The binder, a 93-residue miniprotein, covered a patch of strands, short helices and loops on an SRCR domain of the bovine T-cell surface glycoprotein CD5. This surface combined exposed leucines and aromatic rings with polar and charged side chains. All structures and binding effects described here were computed, and none was tested experimentally.

Target sequence: MRLSGSGSRCQGRLEVSNGTEWYAVHSQSWGQLSLYQVAPRQFLKLCQELQCRDPLLLSSSRYFKEVQFQKLIICHGQLGSFSNCSLNRGRQVDSLALICL

Starting binder: SFFRLRFHYRQFVRKAAALLEVAREAQREQPGNAPSDEEFEEEVRRIARAEAEAIKDLLGSEEGVRALEDFMARGFVRLAKQGKSGEEIERLA

Predicted starting complex, target first:
Amino acid sequence: MRLSGSGSRCQGRLEVSNGTEWYAVHSQSWGQLSLYQVAPRQFLKLCQELQCRDPLLLSSSRYFKEVQFQKLIICHGQLGSFSNCSLNRGRQVDSLALICL
Amino acid sequence: SFFRLRFHYRQFVRKAAALLEVAREAQREQPGNAPSDEEFEEEVRRIARAEAEAIKDLLGSEEGVRALEDFMARGFVRLAKQGKSGEEIERLA
Repeated sequence: MRLSGSGSRCQGRLEVSNGTEWYAVHSQSWGQLSLYQVAPRQFLKLCQELQCRDPLLLSSSRYFKEVQFQKLIICHGQLGSFSNCSLNRGRQVDSLALICL
Repeated sequence: SFFRLRFHYRQFVRKAAALLEVAREAQREQPGNAPSDEEFEEEVRRIARAEAEAIKDLLGSEEGVRALEDFMARGFVRLAKQGKSGEEIERLA
């Protein structure tokens, strides 16, 4: 996984790889309303793997540099789980961003 | 309790300040594609709503949640429009 679209590895558009391509994560993943009441522990490992501090905020990717033809996935289940995802036809503006401290 | 209220207010400010700095960077790097002031203010309000919802039991009602949301979001936006940095706004909180 990675955070893209800024000068910092600690904040950006949330992207997941299948080994070949990178997919942005749709903002409706894991239920929209629950994302703003973030229990950040599900993203703690991601922030730590990026050598960042604790996760602070899930937000819209509108604030991060656009990438043409960005592919999206929508994920279900527990917040931050990528075990149940499918391809989605959304636009990049419909994707999530994560800000680590 | 007052400690829970203070905690969630400070969490709101931390999150909104981080978003402000990201938004300002986007405006500098991609001025034609940066989110509008209205889009930013809407996102700030969503952050405020989430923190107010976390203490809905203390606020007693949906109206209480909306009042706190509005108070926090409008206060933050006012300081941001004065040109204060996210760091400065955090120190004022």

At the start, the binder's first helix lay against target Leu56, Leu57, Tyr63 and Phe64. The following loop reached target Arg62, Tyr63 and Lys65, and the second helix extended the interface to target Tyr36 and Gln37. Each step was built on, and compared with, the best design so far, called the reference.

In silico, the first step, Val22Phe with Phe40Trp, lowered affinity sharply. Both original residues had rested against target Tyr63, and Val22 also against target Phe64. The variant could not be placed reliably on CD5, perhaps because the larger rings crowded this aromatic patch.

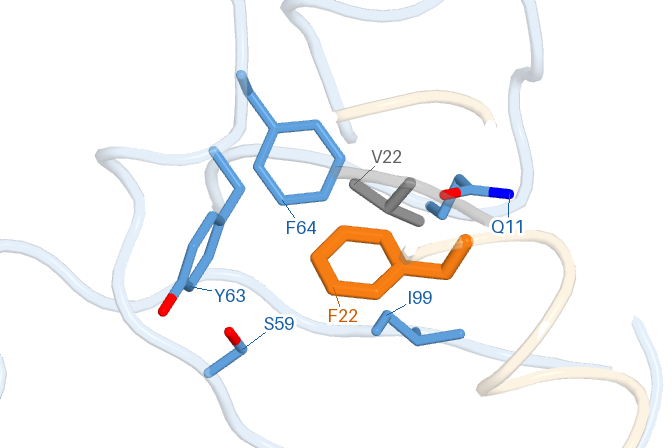
Val22Phe, with the old side chain in gray, the new one in orange and target residues, including Tyr63 and Phe64, in blue. In every panel, a dashed line is a polar contact in that particular model; a bond that most other predictions lack is treated as absent in the text.

Carrying Phe2Tyr, Tyr9His and Gln27Arg, the binder was predicted to bind like the reference, which was retained. None of these first-helix positions held a consistent contact before or after. Binder Gln30 gained a hydrogen bond to the backbone of target Glu66, without evident benefit.

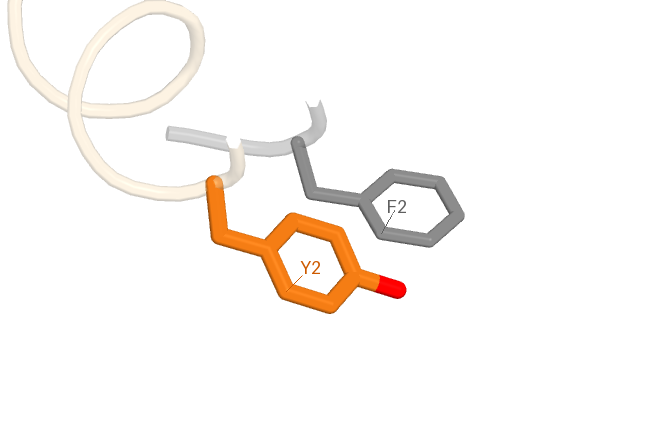
Phe2Tyr, with no target residue close enough to draw.

Assessed together, Ala18Leu, Ile47Leu and Ala50Leu underperformed the reference in predicted binding. Leu18, on the first helix, met target Ile99 and Leu101. On the second, position 47 moved from target Leu57 to Leu56, and position 50 from target Gln37 to Tyr36. The binder shifted and its Glu43 left target Tyr63, suggesting that the added bulk disturbed the fit.

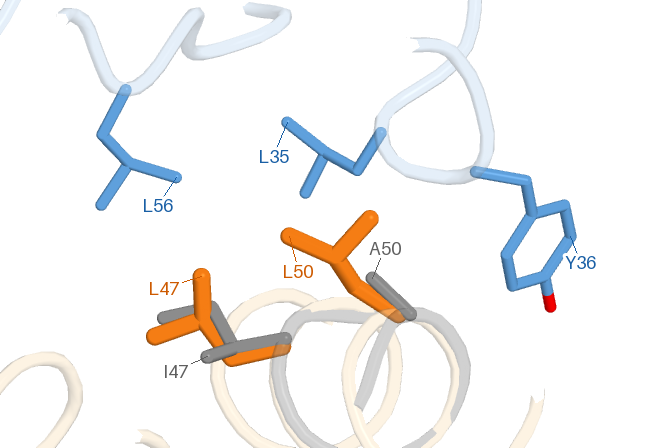
Ala50Leu and Ile47Leu near target Leu35, Tyr36 and Leu56, with the old binder overlaid on the new pose.

Modeling indicated that Gln30Asn with Phe71Asp left affinity about the same, and neither was kept. In the loop, the shorter amide still lay against target Lys65, while position 71, on the third helix, stayed out of the interface.

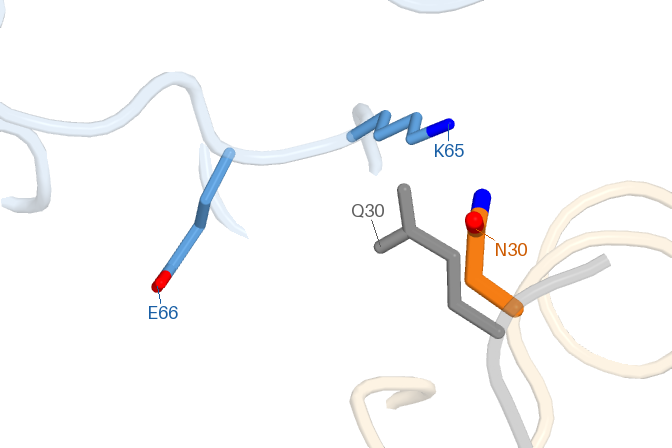
Gln30Asn beside target Lys65 and Glu66.

With Arg14Leu and Gln30Trp, the binder was expected to bind better, and it became the reference. Position 14, on the first helix, only grazed CD5 with either side chain. Gln30 had contacted just target Lys65, whereas tryptophan also covered target Gly5, Ser6 and Phe64. Its broad ring plausibly buried more surface, though the substitutions were not tried separately.

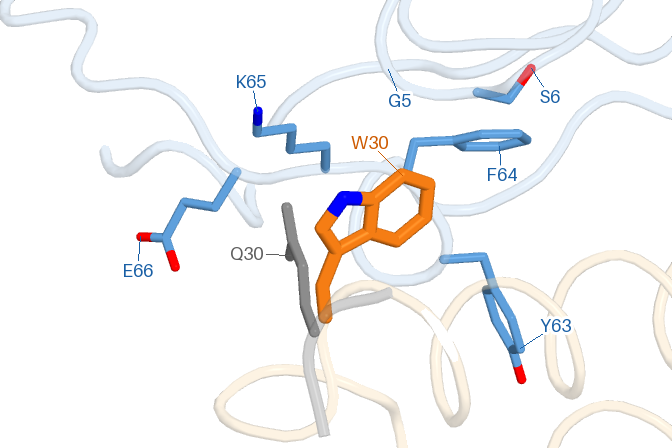
Gln30Trp among target Gly5, Ser6, Phe64 and Lys65.

Evaluated next, Lys15Ile with Pro35Ala fell far below the reference in computed binding. Lys15 had stretched from the first helix across target Leu56 and Leu57, and the loop's Pro35 had sat against target Arg62 and Tyr63. No dependable binding mode emerged, possibly for want of lysine's reach or proline's rigidity.

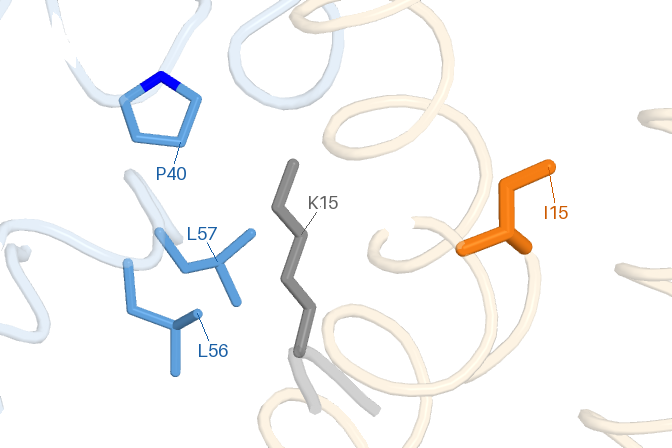
Lys15Ile, overlaid on the earlier pose, near target Pro40, Leu56 and Leu57.

In silico, Glu25Lys, Glu39Gln and Ala50Tyr raised affinity, and all three entered the reference. Tyr50 spanned target Gln37 and Ala39, where alanine had met target Tyr36 and Gln37. Position 25, on the first helix, lost a hydrogen bond to the backbone of target Gly7. Position 39, on the second, traded its salt bridge with target Arg62 for a hydrogen bond. The new ring may have outweighed these losses, but its share was not isolated.

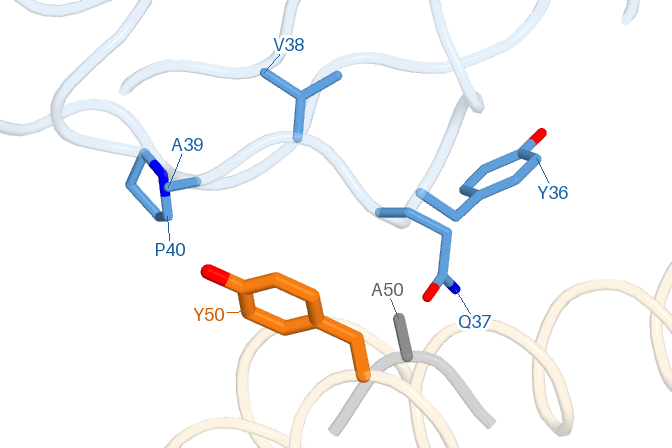
Ala50Tyr beside target Tyr36, Gln37 and Ala39.

Carrying Val22Met, Ala23Asp and Asn33Val, the binder was predicted to bind far worse. Val22 and Ala23 had fitted against target Tyr63, and the loop's Asn33 had hydrogen-bonded to target Glu66. The variant's position on CD5 was uncertain. Extra bulk, a charge against the ring or the missing amide could each have contributed.

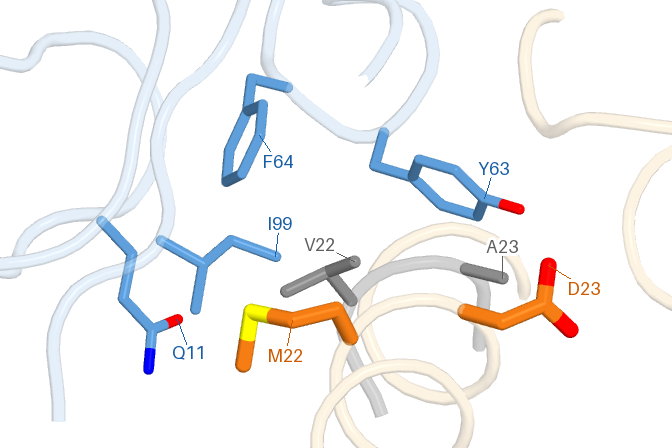
Val22Met and Ala23Asp near target Tyr63 and Phe64.

When modeled, Val22Phe, Trp30Asp and Tyr50Thr greatly underperformed the reference. They removed the rings that had covered target Phe64 and Lys65 at one end and target Gln37 and Ala39 at the other, while again enlarging binder position 22. No convincing complex was found.

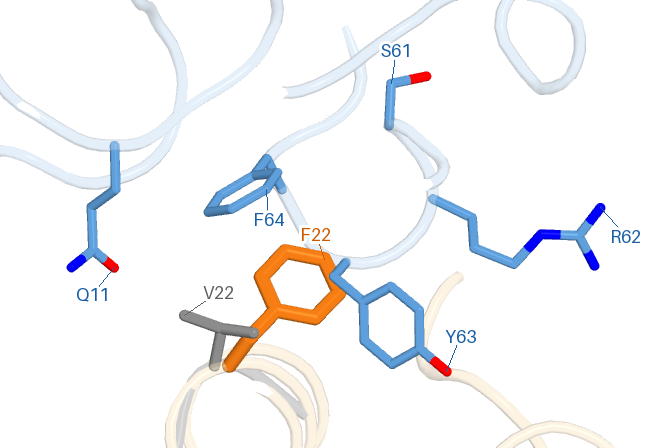
Val22Phe, overlaid on the earlier pose, near target Arg62, Tyr63 and Phe64.

By calculation, Lys15Tyr, Trp30Val and Asn33Asp reduced affinity steeply. Tyr15 contacted target Asp54, Pro55, Leu56 and Leu101 and hydrogen-bonded to that proline's backbone, but gave up target Leu57. Val30 no longer reached target Phe64, and Asp33 replaced a hydrogen bond to target Glu66 with a nearby like charge. Repulsion and lost packing probably cost more than the new contacts returned.

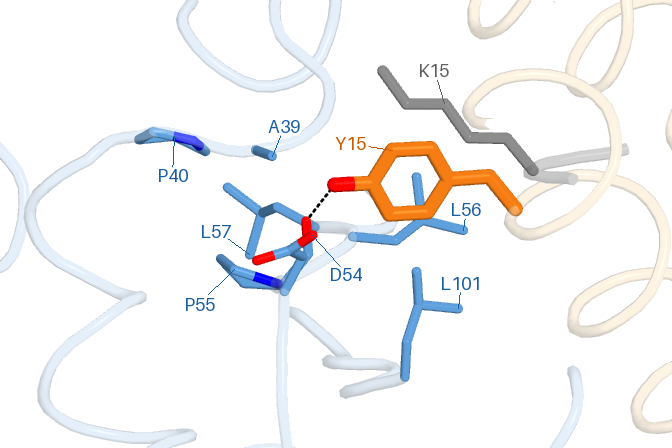
Lys15Tyr among target Asp54, Pro55, Leu56, Leu57 and Leu101.

Bearing Lys15Ala, Trp30Asn and Asn33Thr, the binder was expected to bind worse than the reference. All three new side chains only skimmed CD5. This loosened the packing against target Leu56, Leu57, Phe64 and Lys65 and removed the hydrogen bond to target Glu66, which likely explained the decline.

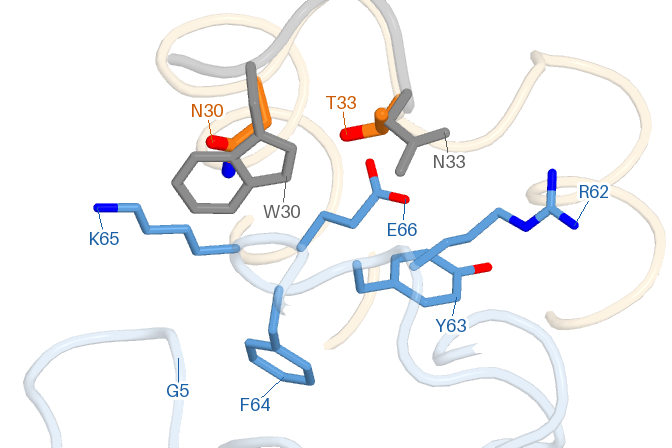
Trp30Asn and Asn33Thr near target Arg62, Phe64, Lys65 and Glu66.

Assessed as a pair, Leu19Phe and Tyr50Gln roughly matched the reference in predicted binding and were not adopted. On the first helix, Phe19 kept target Tyr63 but lost the leucine's contacts with target Tyr36 and Leu57. Gln50 lay against target Tyr36 and Gln37 and hydrogen-bonded to the latter's backbone, which may have compensated.

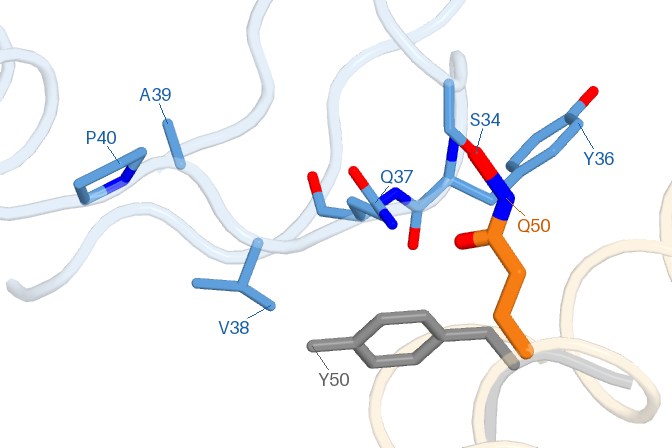
Tyr50Gln beside target Tyr36, Gln37 and Ala39.

In silico, Trp30Asn, Pro35Phe and Gln39Glu lowered affinity. Phe35 kept the proline's partners, target Arg62 and Tyr63, and Glu39 restored the salt bridge to that arginine. Asn30, however, merely brushed target Phe64 and Lys65, so the missing tryptophan was a plausible, though unproven, cause.

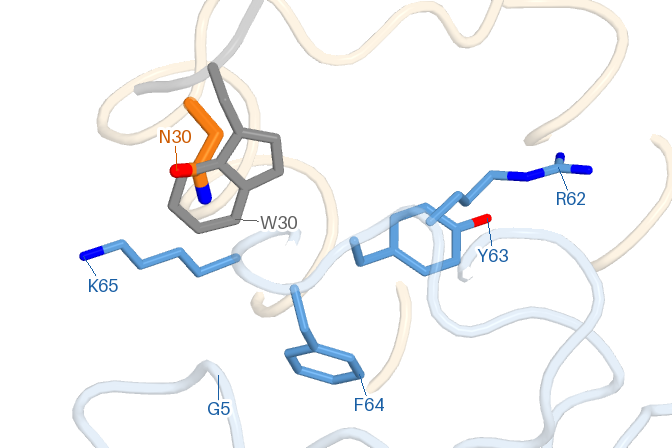
Trp30Asn near target Tyr63, Phe64 and Lys65.

Carrying Leu14Arg, Gln39Glu and Glu43Ala, the binder was predicted to bind far better and became the reference. The restored Arg14 and Glu39 formed salt bridges with target Asp54 and Arg62, respectively. On the second helix, Ala43 lost the glutamate's hydrogen bonds to target Tyr36 and Tyr63 but still touched the former. The backbones of binder Asn33 and Ala34 gained hydrogen bonds to target Arg62, and binder Arg46 settled against target Gln37. A smaller residue at 43 may have allowed a closer fit, although the salt bridges could have mattered as much.

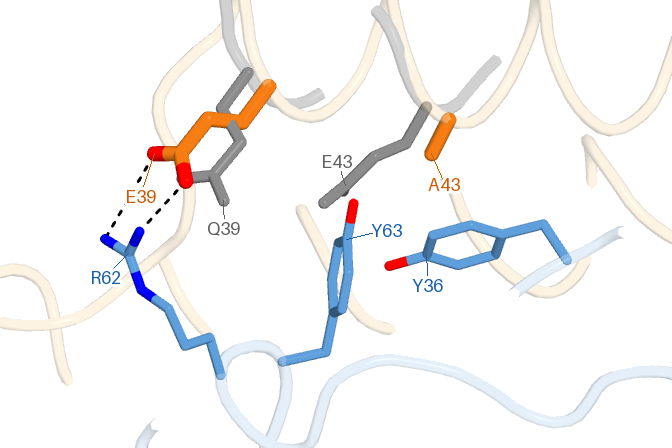
Glu43Ala and Gln39Glu with target Tyr36, Arg62 and Tyr63.

On evaluation, Lys15Leu, Glu39Asp and Arg46Thr trailed the reference by a wide margin in computed binding. Lys15 had contacted target Leu57, and Glu39 had paired with target Arg62. Arg46 had lain along target Tyr36 and Gln37, hydrogen-bonding to the latter and to the backbone of target Leu35. The variant found no reliable placement, and its shorter side chains may have been unable to span these gaps.

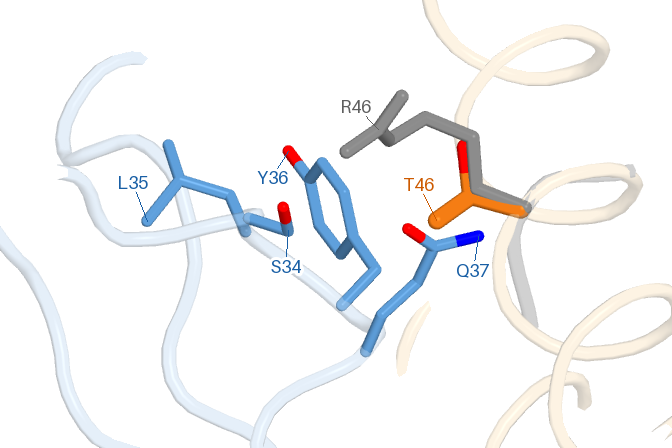
Arg46Thr, overlaid on the earlier pose, near target Leu35, Tyr36 and Gln37.

In the models, Trp30Asn, Asn33Gly and Ala43Glu weakened binding greatly. Gly33 kept the backbone hydrogen bond to target Arg62, and Glu43 hydrogen-bonded to target Tyr36 and Ser59. But Asn30 made no lasting contact, and binder Lys15 and Leu19 both left target Leu57. The new polar bonds apparently did not make up for the lost packing.

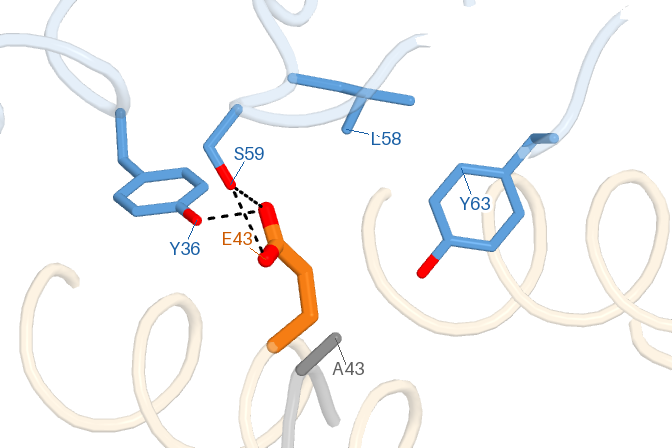
Ala43Glu among target Tyr36, Leu58, Ser59 and Tyr63.

With Val22Tyr, Trp30Lys and Ala34Gly, the binder was expected to bind far worse. It sat differently on CD5, and the three positions lost their hold on the stretch from target Arg62 to Lys65. This was again consistent with a ring being too large at binder position 22, though the loop had changed too.

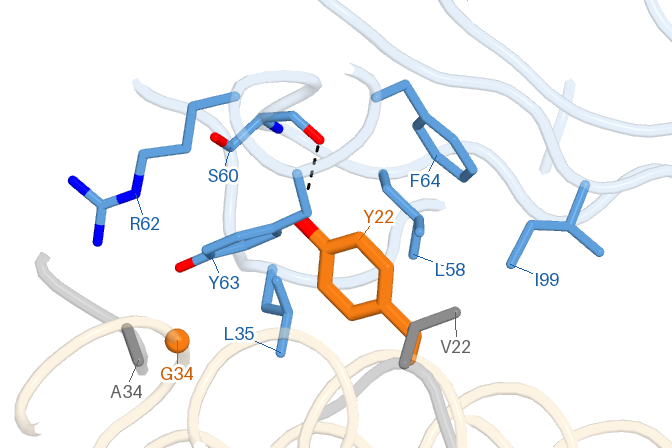
Val22Tyr and Ala34Gly near target Arg62, Tyr63 and Phe64, with the old binder overlaid on the new pose.

Assessed together, Trp30Asn and Tyr50Asp fell far short of the reference in predicted binding. Small polar groups replaced the rings that had covered target Phe64, Lys65, Gln37 and Ala39. The complex could not be modeled with confidence, perhaps because both ends of the interface lost packing at once.

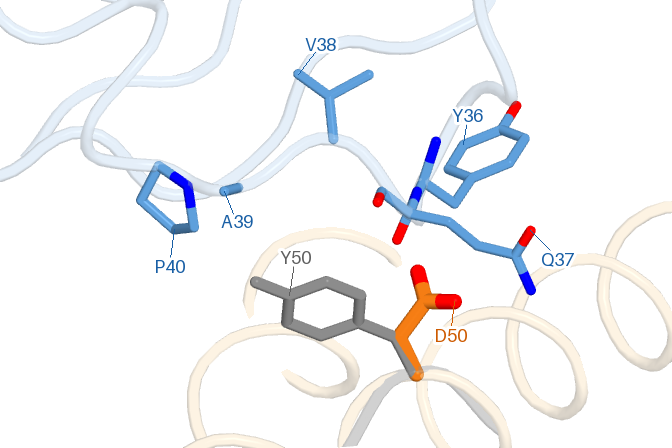
Tyr50Asp, overlaid on the earlier pose, near target Tyr36, Gln37 and Ala39.

The best design overall came from the step that introduced Leu14Arg, Gln39Glu and Glu43Ala. With positions 14 and 39 back to their original residues, it differed from the start by Glu25Lys, Gln30Trp, Glu43Ala and Ala50Tyr. It was predicted to bind far better than the starting binder, through a confidently modeled interface.

Final binder: SFFRLRFHYRQFVRKAAALLEVARKAQREWPGNAPSDEEFEEAVRRIARYEAEAIKDLLGSEEGVRALEDFMARGFVRLAKQGKSGEEIERLA

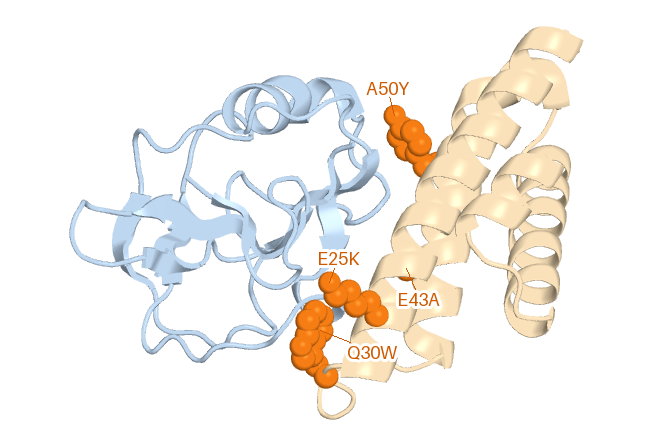
The final complex, with the target in pale blue, the binder in pale orange and side chains that differ from the start as orange spheres.

Because substitutions always came in groups, the preferences at single positions remained inferences. At the center, the predictions favored compact nonpolar binder residues (Leu19, Val22, Ala23, Ala26 and Pro35) around target Tyr63, with binder Lys15 and Ile47 against target Leu57 and a small Ala43 beside target Tyr36. At the ends, they favored a broad ring, Trp30, over target Phe64 and Lys65, and Tyr50, or possibly glutamine, against target Gln37. The preferred polar contacts joined binder Arg14 to target Asp54, binder Glu39 and the loop backbone to target Arg62, and binder Arg46 to the target loop from Leu35 to Gln37. The predictions disfavored designs that enlarged binder Val22, replaced Trp30 or Lys15, shortened Glu39 and Arg46 together, or placed an aspartate against target Tyr63 or Glu66.